Designing a nanobody against a DRTGG domain

The target is a DRTGG domain-containing protein from Acidobacteriota: MLLRSIVALLDCEVICGHEVLDIEVPFCFAADLMSDVLAFSAPDSLLITGLTSVQSVHTAHVADCRGILFVSGKQPSPEALKLARDNSIPLLATAHSMADSCGILLHHGLSPASKA

The starting nanobody, numbered sequentially rather than by an antibody scheme, is: QVQLVESGGGLVQAGGSLRLSCAASGSTFSNLVIGWYRQAPGKQRDFLAVIDTDDDADYADSVKGRFTISRDNAKNTAYLQMNSLKVEDTAVYYCAAADTDKGGDAYWGQGTQVTVSS

Predicted structure:
Amino acid sequence: MLLRSIVALLDCEVICGHEVLDIEVPFCFAADLMSDVLAFSAPDSLLITGLTSVQSVHTAHVADCRGILFVSGKQPSPEALKLARDNSIPLLATAHSMADSCGILLHHGLSPASKA
Amino acid sequence: QVQLVESGGGLVQAGGSLRLSCAASGSTFSNLVIGWYRQAPGKQRDFLAVIDTDDDADYADSVKGRFTISRDNAKNTAYLQMNSLKVEDTAVYYCAAADTDKGGDAYWGQGTQVTVSS
């Protein structure tokens, strides 16, 4: 699924990363605990989170995530935003809850990350 | 425990300039990454500018060249200089800060209204 399609499905604000909206996103992974992202996500996943601190961006970078979707109308901290822009990591925001965001994306054929 | 107070908003004619201030207390100011955002009625909050602890700044494409973020650590204050204002710049303007030593969520100010008239 293109990142642009995710933006349309969830009515996202594109906080940064407008230049990479045509990348393919094969998986999503939803978590607020970044140790779970490191342990259980797959590379190239969209990270779906309510964690707005810089730790979400550090973790997404280390885990090779394709971007971050902040749920429930949450906005990344200025530190998280600065780091994401410096590293060209796309940041999205949606008013949808985590559960609604996951449900909409999975209904439209995005696969959940499955770490073996 | 960081408290942020925006000031300098008001009514300005299109083509004019305005300087917003964000005064911070309750933290070591030099440790703060500071951002400016705005929200127009019925719209989502938009990122405008961010400045890190080393004075490295970044801007949204929509305001690049017109807006300048700066900081004065001696006064515990960040600024947003807004030039060539347009009616579309009418919004409530917010500052936000994150403490690099403590991590966690951002602190937000209460906002200041900027109205640009033709």

Every structure here is a model, and every statement about binding is a prediction from it, not a measurement.

What does D58W, in the binder's CDR2, do to the starting design? It is predicted to weaken binding greatly. D58 lies against the target's K82 and forms a salt bridge with R85, though it also sits near the like-charged D86. Tryptophan gives up that bridge, and the variant finds no reliable binding position. The starting design stays.

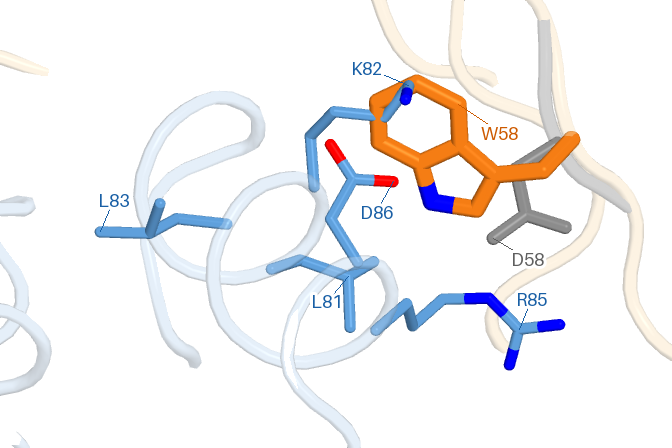
D58W is laid onto the earlier pose near target K82, R85 and D86, with the old side chain gray, the new one orange and target residues blue. Each close-up shows one of several predicted models, with close polar atoms joined by dashes; the text goes by what most predictions agree on, which may be fewer bonds.

How does G104L/A106Y in CDR3 fare? The calculation strongly disfavors it. The binder's G104 only grazes the target's S53, while A106 rests against S77. Both swaps add considerable bulk beside target loops, and no dependable complex emerges. Crowding is a plausible cause, though either swap could be responsible.

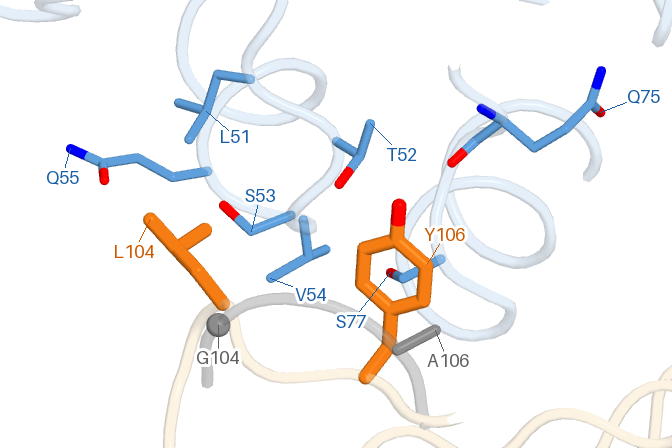
G104L/A106Y is overlaid on the earlier pose beside target S53, Q75 and S77.

What about D99E, which lengthens a CDR3 acid by one carbon? It is expected to reduce affinity sharply, and the model cannot place the binder with confidence. D99 hardly reaches the target's E79 and the charge is unchanged, so the contacts do not explain the loss.

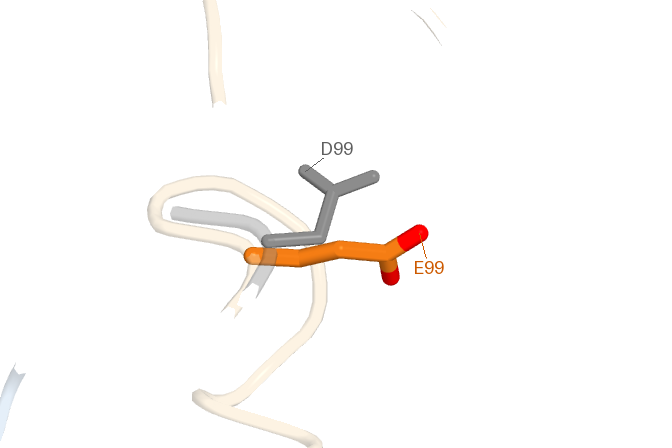
D99E is shown on the earlier pose, with no target residue close enough to draw.

What happens when D58W is paired with A98D in CDR3? This variant is predicted to bind more tightly, and it becomes the best design so far. A98 only brushed the target's S77, P78 and E79. D98 hydrogen-bonds to S77 and the backbone of E79, where a helix begins. Aspartate suits the exposed backbone NH groups at a helix's start, which may outweigh the nearby charge of E79.

W58 now lies against the target's L81, K82 and R85. Framework Y37 gains contact with target Q75 and a hydrogen bond to the P76 backbone, while binder D56 loses its salt bridge to K82. Since D58W alone fared poorly, A98D appears to make the difference.

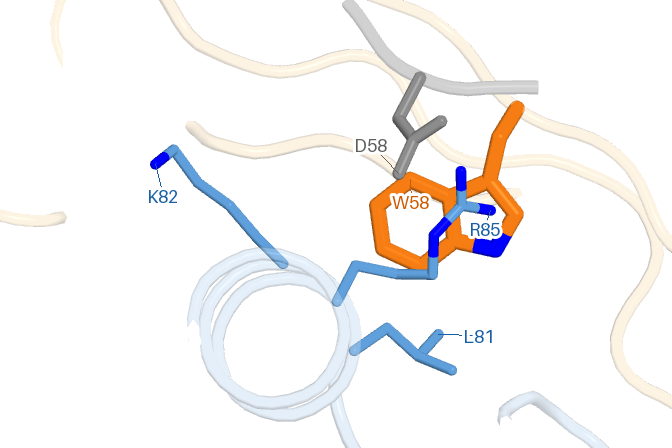
D58W is seen beside target L81, K82 and R85.

With both swaps carried forward, what does D98Y do? It is predicted to be highly deleterious. Tyrosine removes the like-charge pairing with the target's E79, but also the short carboxylate that bonds to S77 and the E79 backbone. No convincing pose remains, suggesting that those bonds matter more than the repulsion.

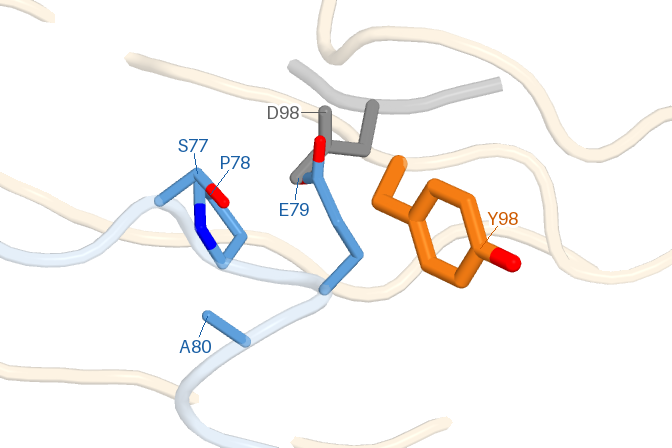
D98Y is shown near target S77, P78, E79 and A80.

How does G35L/D52H, spanning CDR1 and CDR2, compare? It is predicted to bind much more weakly, with no settled pose. The binder's G35 just skims the target's P78, and D52 lies against K82. Leucine may crowd the proline, and histidine removes a negative charge beside the lysine, but these effects cannot be separated.

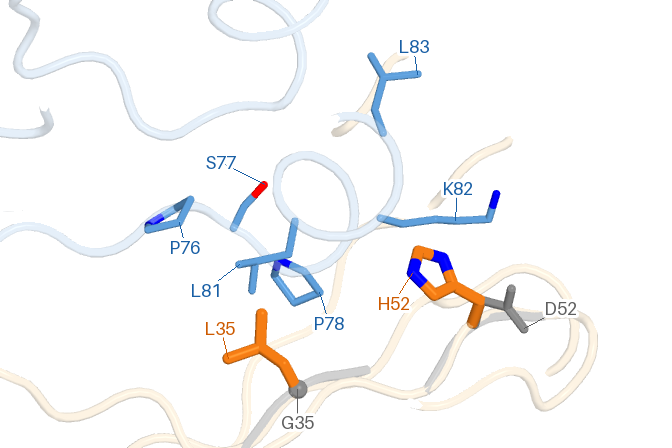
G35L/D52H is placed on the earlier pose near target P78, L81 and K82.

And I34Y/G35I, both in CDR1? The pair is heavily disfavored by the calculation. Both original residues make only glancing contact with the target's P78. The variant docks differently, with I35 against the target's S35 and L38 and Y34 making no consistent contact. The added bulk may not fit the original arrangement.

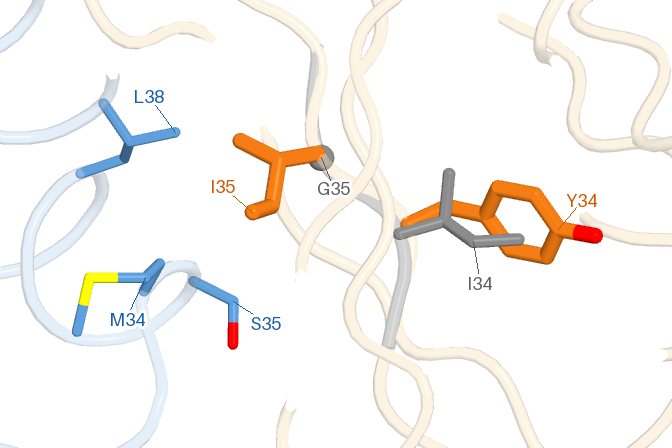
I34Y/G35I is shown with the old binder laid onto the new pose, near target M34, S35 and L38.

What comes of W58E/D98Y? A large drop in affinity is expected, and the model offers no trustworthy complex. Glutamate could in principle pair with the target's K82 or R85, but it sacrifices the ring's contact with L81. D98Y again removes the bonds at the helix start, and was already enough by itself for a large predicted loss.

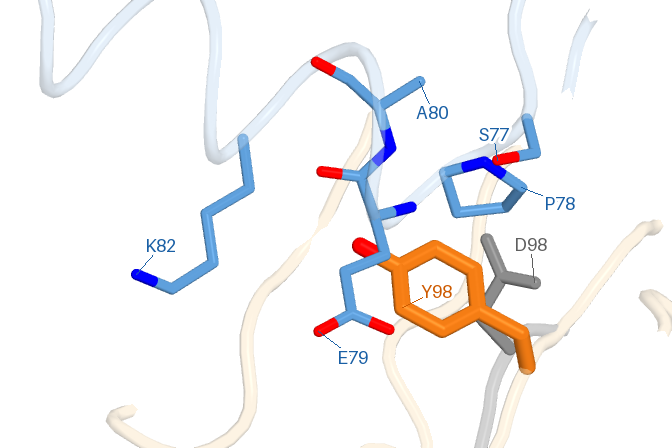
D98Y from this pair is overlaid on the earlier pose near target S77, P78 and E79.

What if W58E is combined with A106Y instead? This too is predicted to weaken binding severely, leaving the pose uncertain even with D98 intact. The binder loses its aromatic contact with the target's L81, K82 and R85, and puts a large ring where A106 lightly met S77 and P78. Each swap has now appeared in two disfavored pairs, but neither alone.

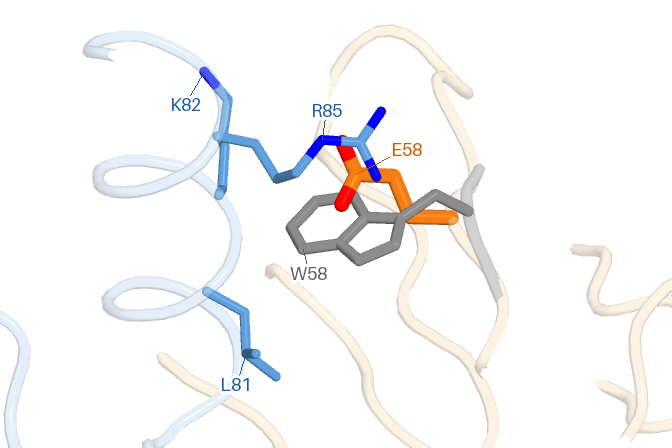
W58E is placed on the earlier pose beside target L81, K82 and R85.

How do two small CDR3 enlargements, A96V/G104A, turn out? The variant is predicted to bind more weakly. V96 rests on the target's P78 just as alanine did, while A104 loses glycine's faint contact with S53. The extra carbons gain no new partner, and losing glycine's flexibility may also strain the loop.

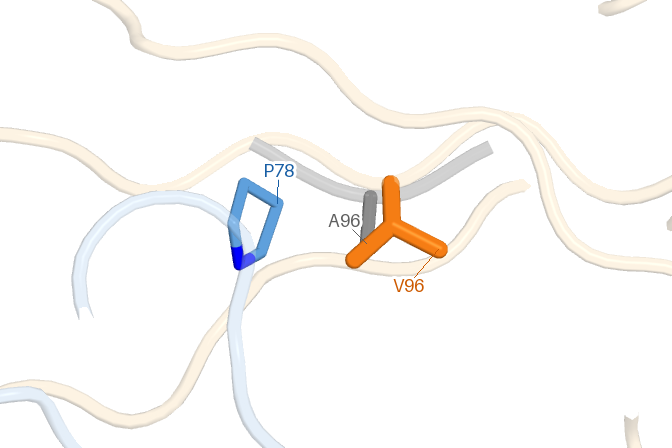
A96V is shown against target P78.

What is the effect of D52N/D98W? The calculation finds it far less favorable and yields no credible pose. Asparagine removes the binder's charge beside the target's K82, while tryptophan replaces the aspartate bonded to S77 and E79. The result fits the earlier trouble with a ring at 98, although D52N may contribute.

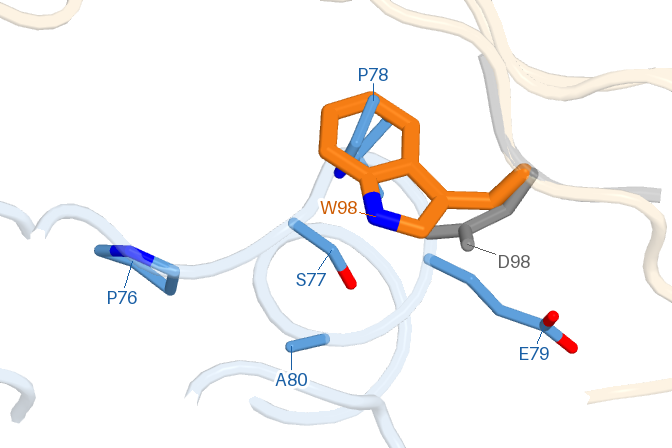
D98W is overlaid on the earlier pose near target S77, P78 and E79.

Does D105N in CDR3 change anything? It is predicted to be neutral, and the best design so far is unchanged. Binder residue 105 only grazes the target's S53, whether as aspartate or asparagine, so its charge seems to matter little here.

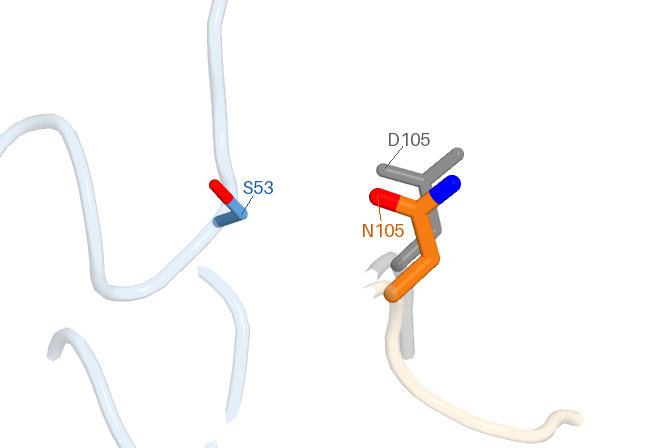
D105N is seen next to target S53.

Where does G35I/D105S lead? It is expected to reduce affinity greatly, with no well-defined complex. The binder's G35 and D105 had only marginal contacts, with the target's P78 and S53 respectively. Position 105 tolerated asparagine, whereas all three variants enlarging G35 fared badly. Isoleucine is thus the likelier cause, though it is never tested alone.

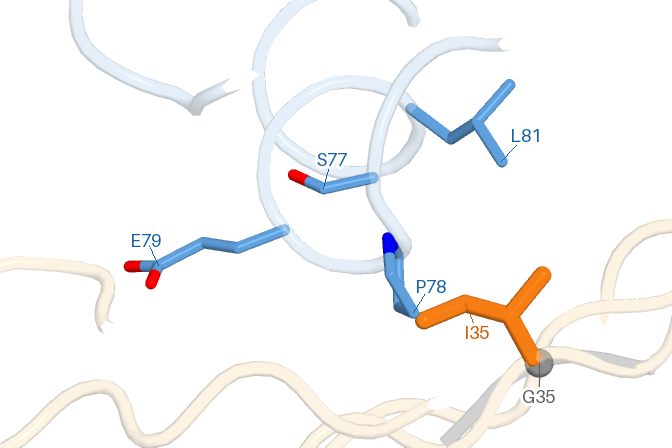
G35I is laid onto the earlier pose near target P78 and L81.

What does the single swap W58F do? It is predicted to strengthen binding, giving a new best design so far. Tryptophan lay along the target's L81, K82 and R85, while phenylalanine contacts R85 and C16, on a strand. The binder's D56 also regains its salt bridge to K82 and adds one to R85. The smaller ring may keep a useful nonpolar contact while letting that acid reach both basic residues.

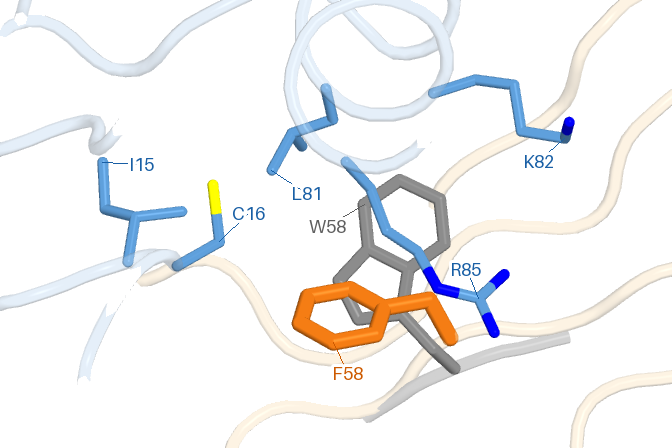
W58F is shown among target C16, L81, K82 and R85.

Starting from that design, how does V33L/F58W do? The calculation disfavors it. In CDR1, V33 touched the target's P78 and E79, whereas L33 touches P78 and K82. W58 returns to L81, K82 and R85, and the binder's D56 loses its bridge to K82. Undoing the previous gain could account for the result, so leucine's share is unclear.

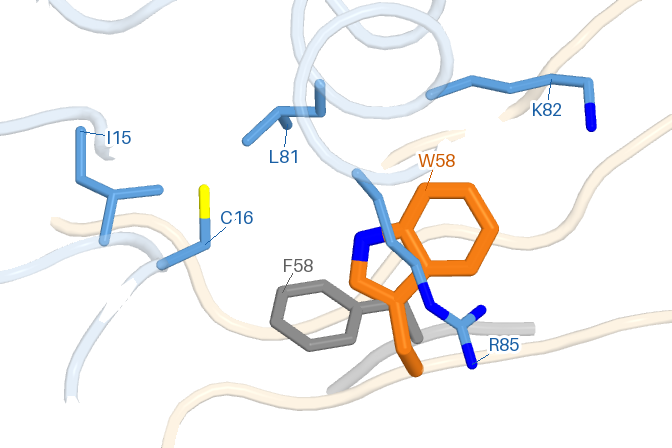
F58W is seen near target C16, L81, K82 and R85.

What about F58W together with T100R in CDR3? Weaker binding is predicted. R100 forms a salt bridge with the target's E79, which threonine scarcely reached, and W58 keeps phenylalanine's partners, C16 and R85. However, the binder's D56 no longer rests against K82. The new bridge apparently does not offset the larger ring.

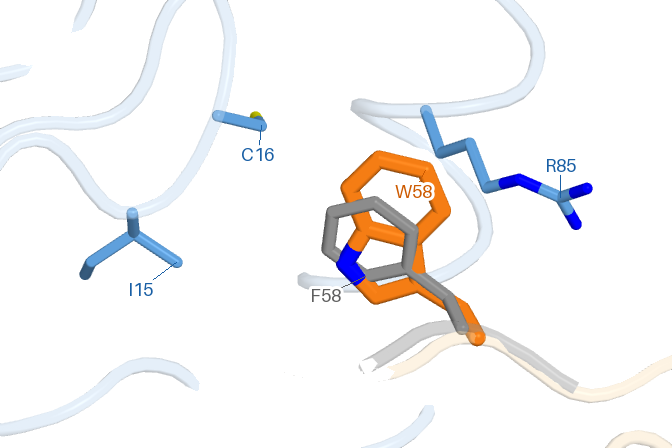
F58W appears beside target I15, C16 and R85.

How does V33L/F58L compare? It is predicted to be strongly deleterious. The binder's L33 keeps the target's P78 and E79 and adds K82, but L58 touches only R85, losing C16. A flat aromatic ring may fill this site better than leucine does, though V33L could share the blame.

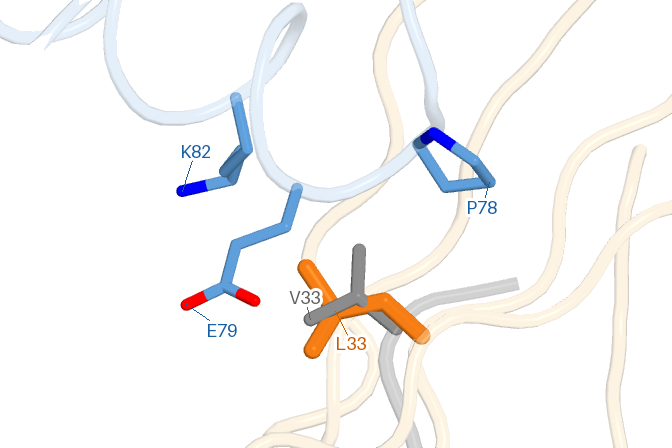
V33L is shown with target P78, E79 and K82.

What happens with D99E/T100R in CDR3? The pair is expected to enhance affinity, and it is kept. Both positions only skim the target's E79 before and after, and R100 forms no salt bridge this time. The changes lie elsewhere: binder D46 meets target E13, F47 makes a backbone hydrogen bond with E13, and V50 reaches K82, while Y37 loses contact with P78 and L81.

The loop may seat the binder slightly differently, but the swapped residues' own contacts do not explain the gain. Each swap appeared earlier in a disfavored variant, so neither can take the credit alone.

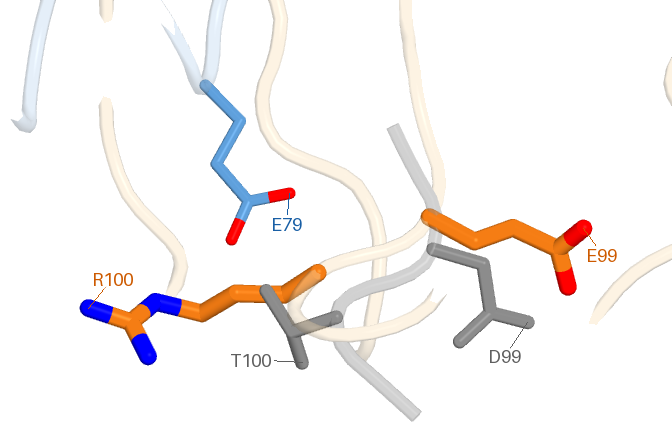
D99E/T100R is shown near target E79.

This variant is the best overall. It carries D58F/A98D/D99E/T100R, has a confidently modeled interface, and is predicted to bind far more tightly than the starting nanobody.

Its sequence is: QVQLVESGGGLVQAGGSLRLSCAASGSTFSNLVIGWYRQAPGKQRDFLAVIDTDDDAFYADSVKGRFTISRDNAKNTAYLQMNSLKVEDTAVYYCAADERDKGGDAYWGQGTQVTVSS

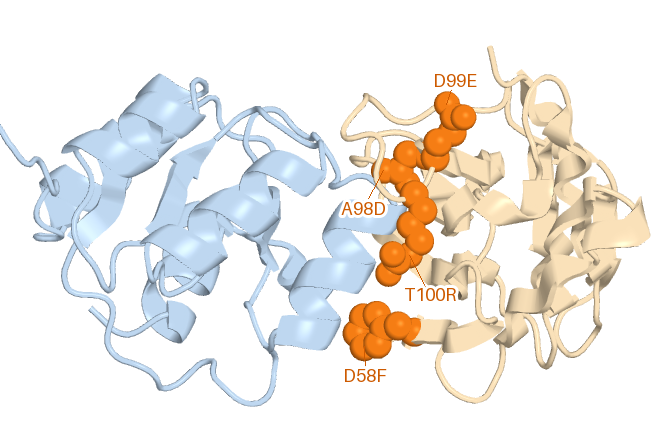
The whole final complex shows the target in pale blue and the binder in pale orange, with side chains that differ from the start as orange spheres.

So what does this target want from a binder? The predictions favor one that covers the helix running from target P78 to D86. At its start, they favor aspartate at binder position 98, hydrogen-bonded to S77 and the E79 backbone, with compact V33 and A96 against P78. Farther along, they favor phenylalanine at 58, which in the final model meets target C16, L81 and R85. The binder's acidic D52 and D56 pair with K82, and D56 also with R85.

The nanobody's nonpolar V50 and F47 help cover target L81, while framework Y37, R45 and F47 hydrogen-bond with target P76, Q75 and E13, respectively. E99 and R100 are favored together in this setting, and position 105 accepts aspartate or asparagine.

The predictions argue against large rings at binder position 98 and rank tryptophan below phenylalanine at 58. On evidence from paired swaps only, they also discourage enlarging G35, A96, G104 or A106, lengthening V33, neutralizing D52, and placing leucine or glutamate at 58.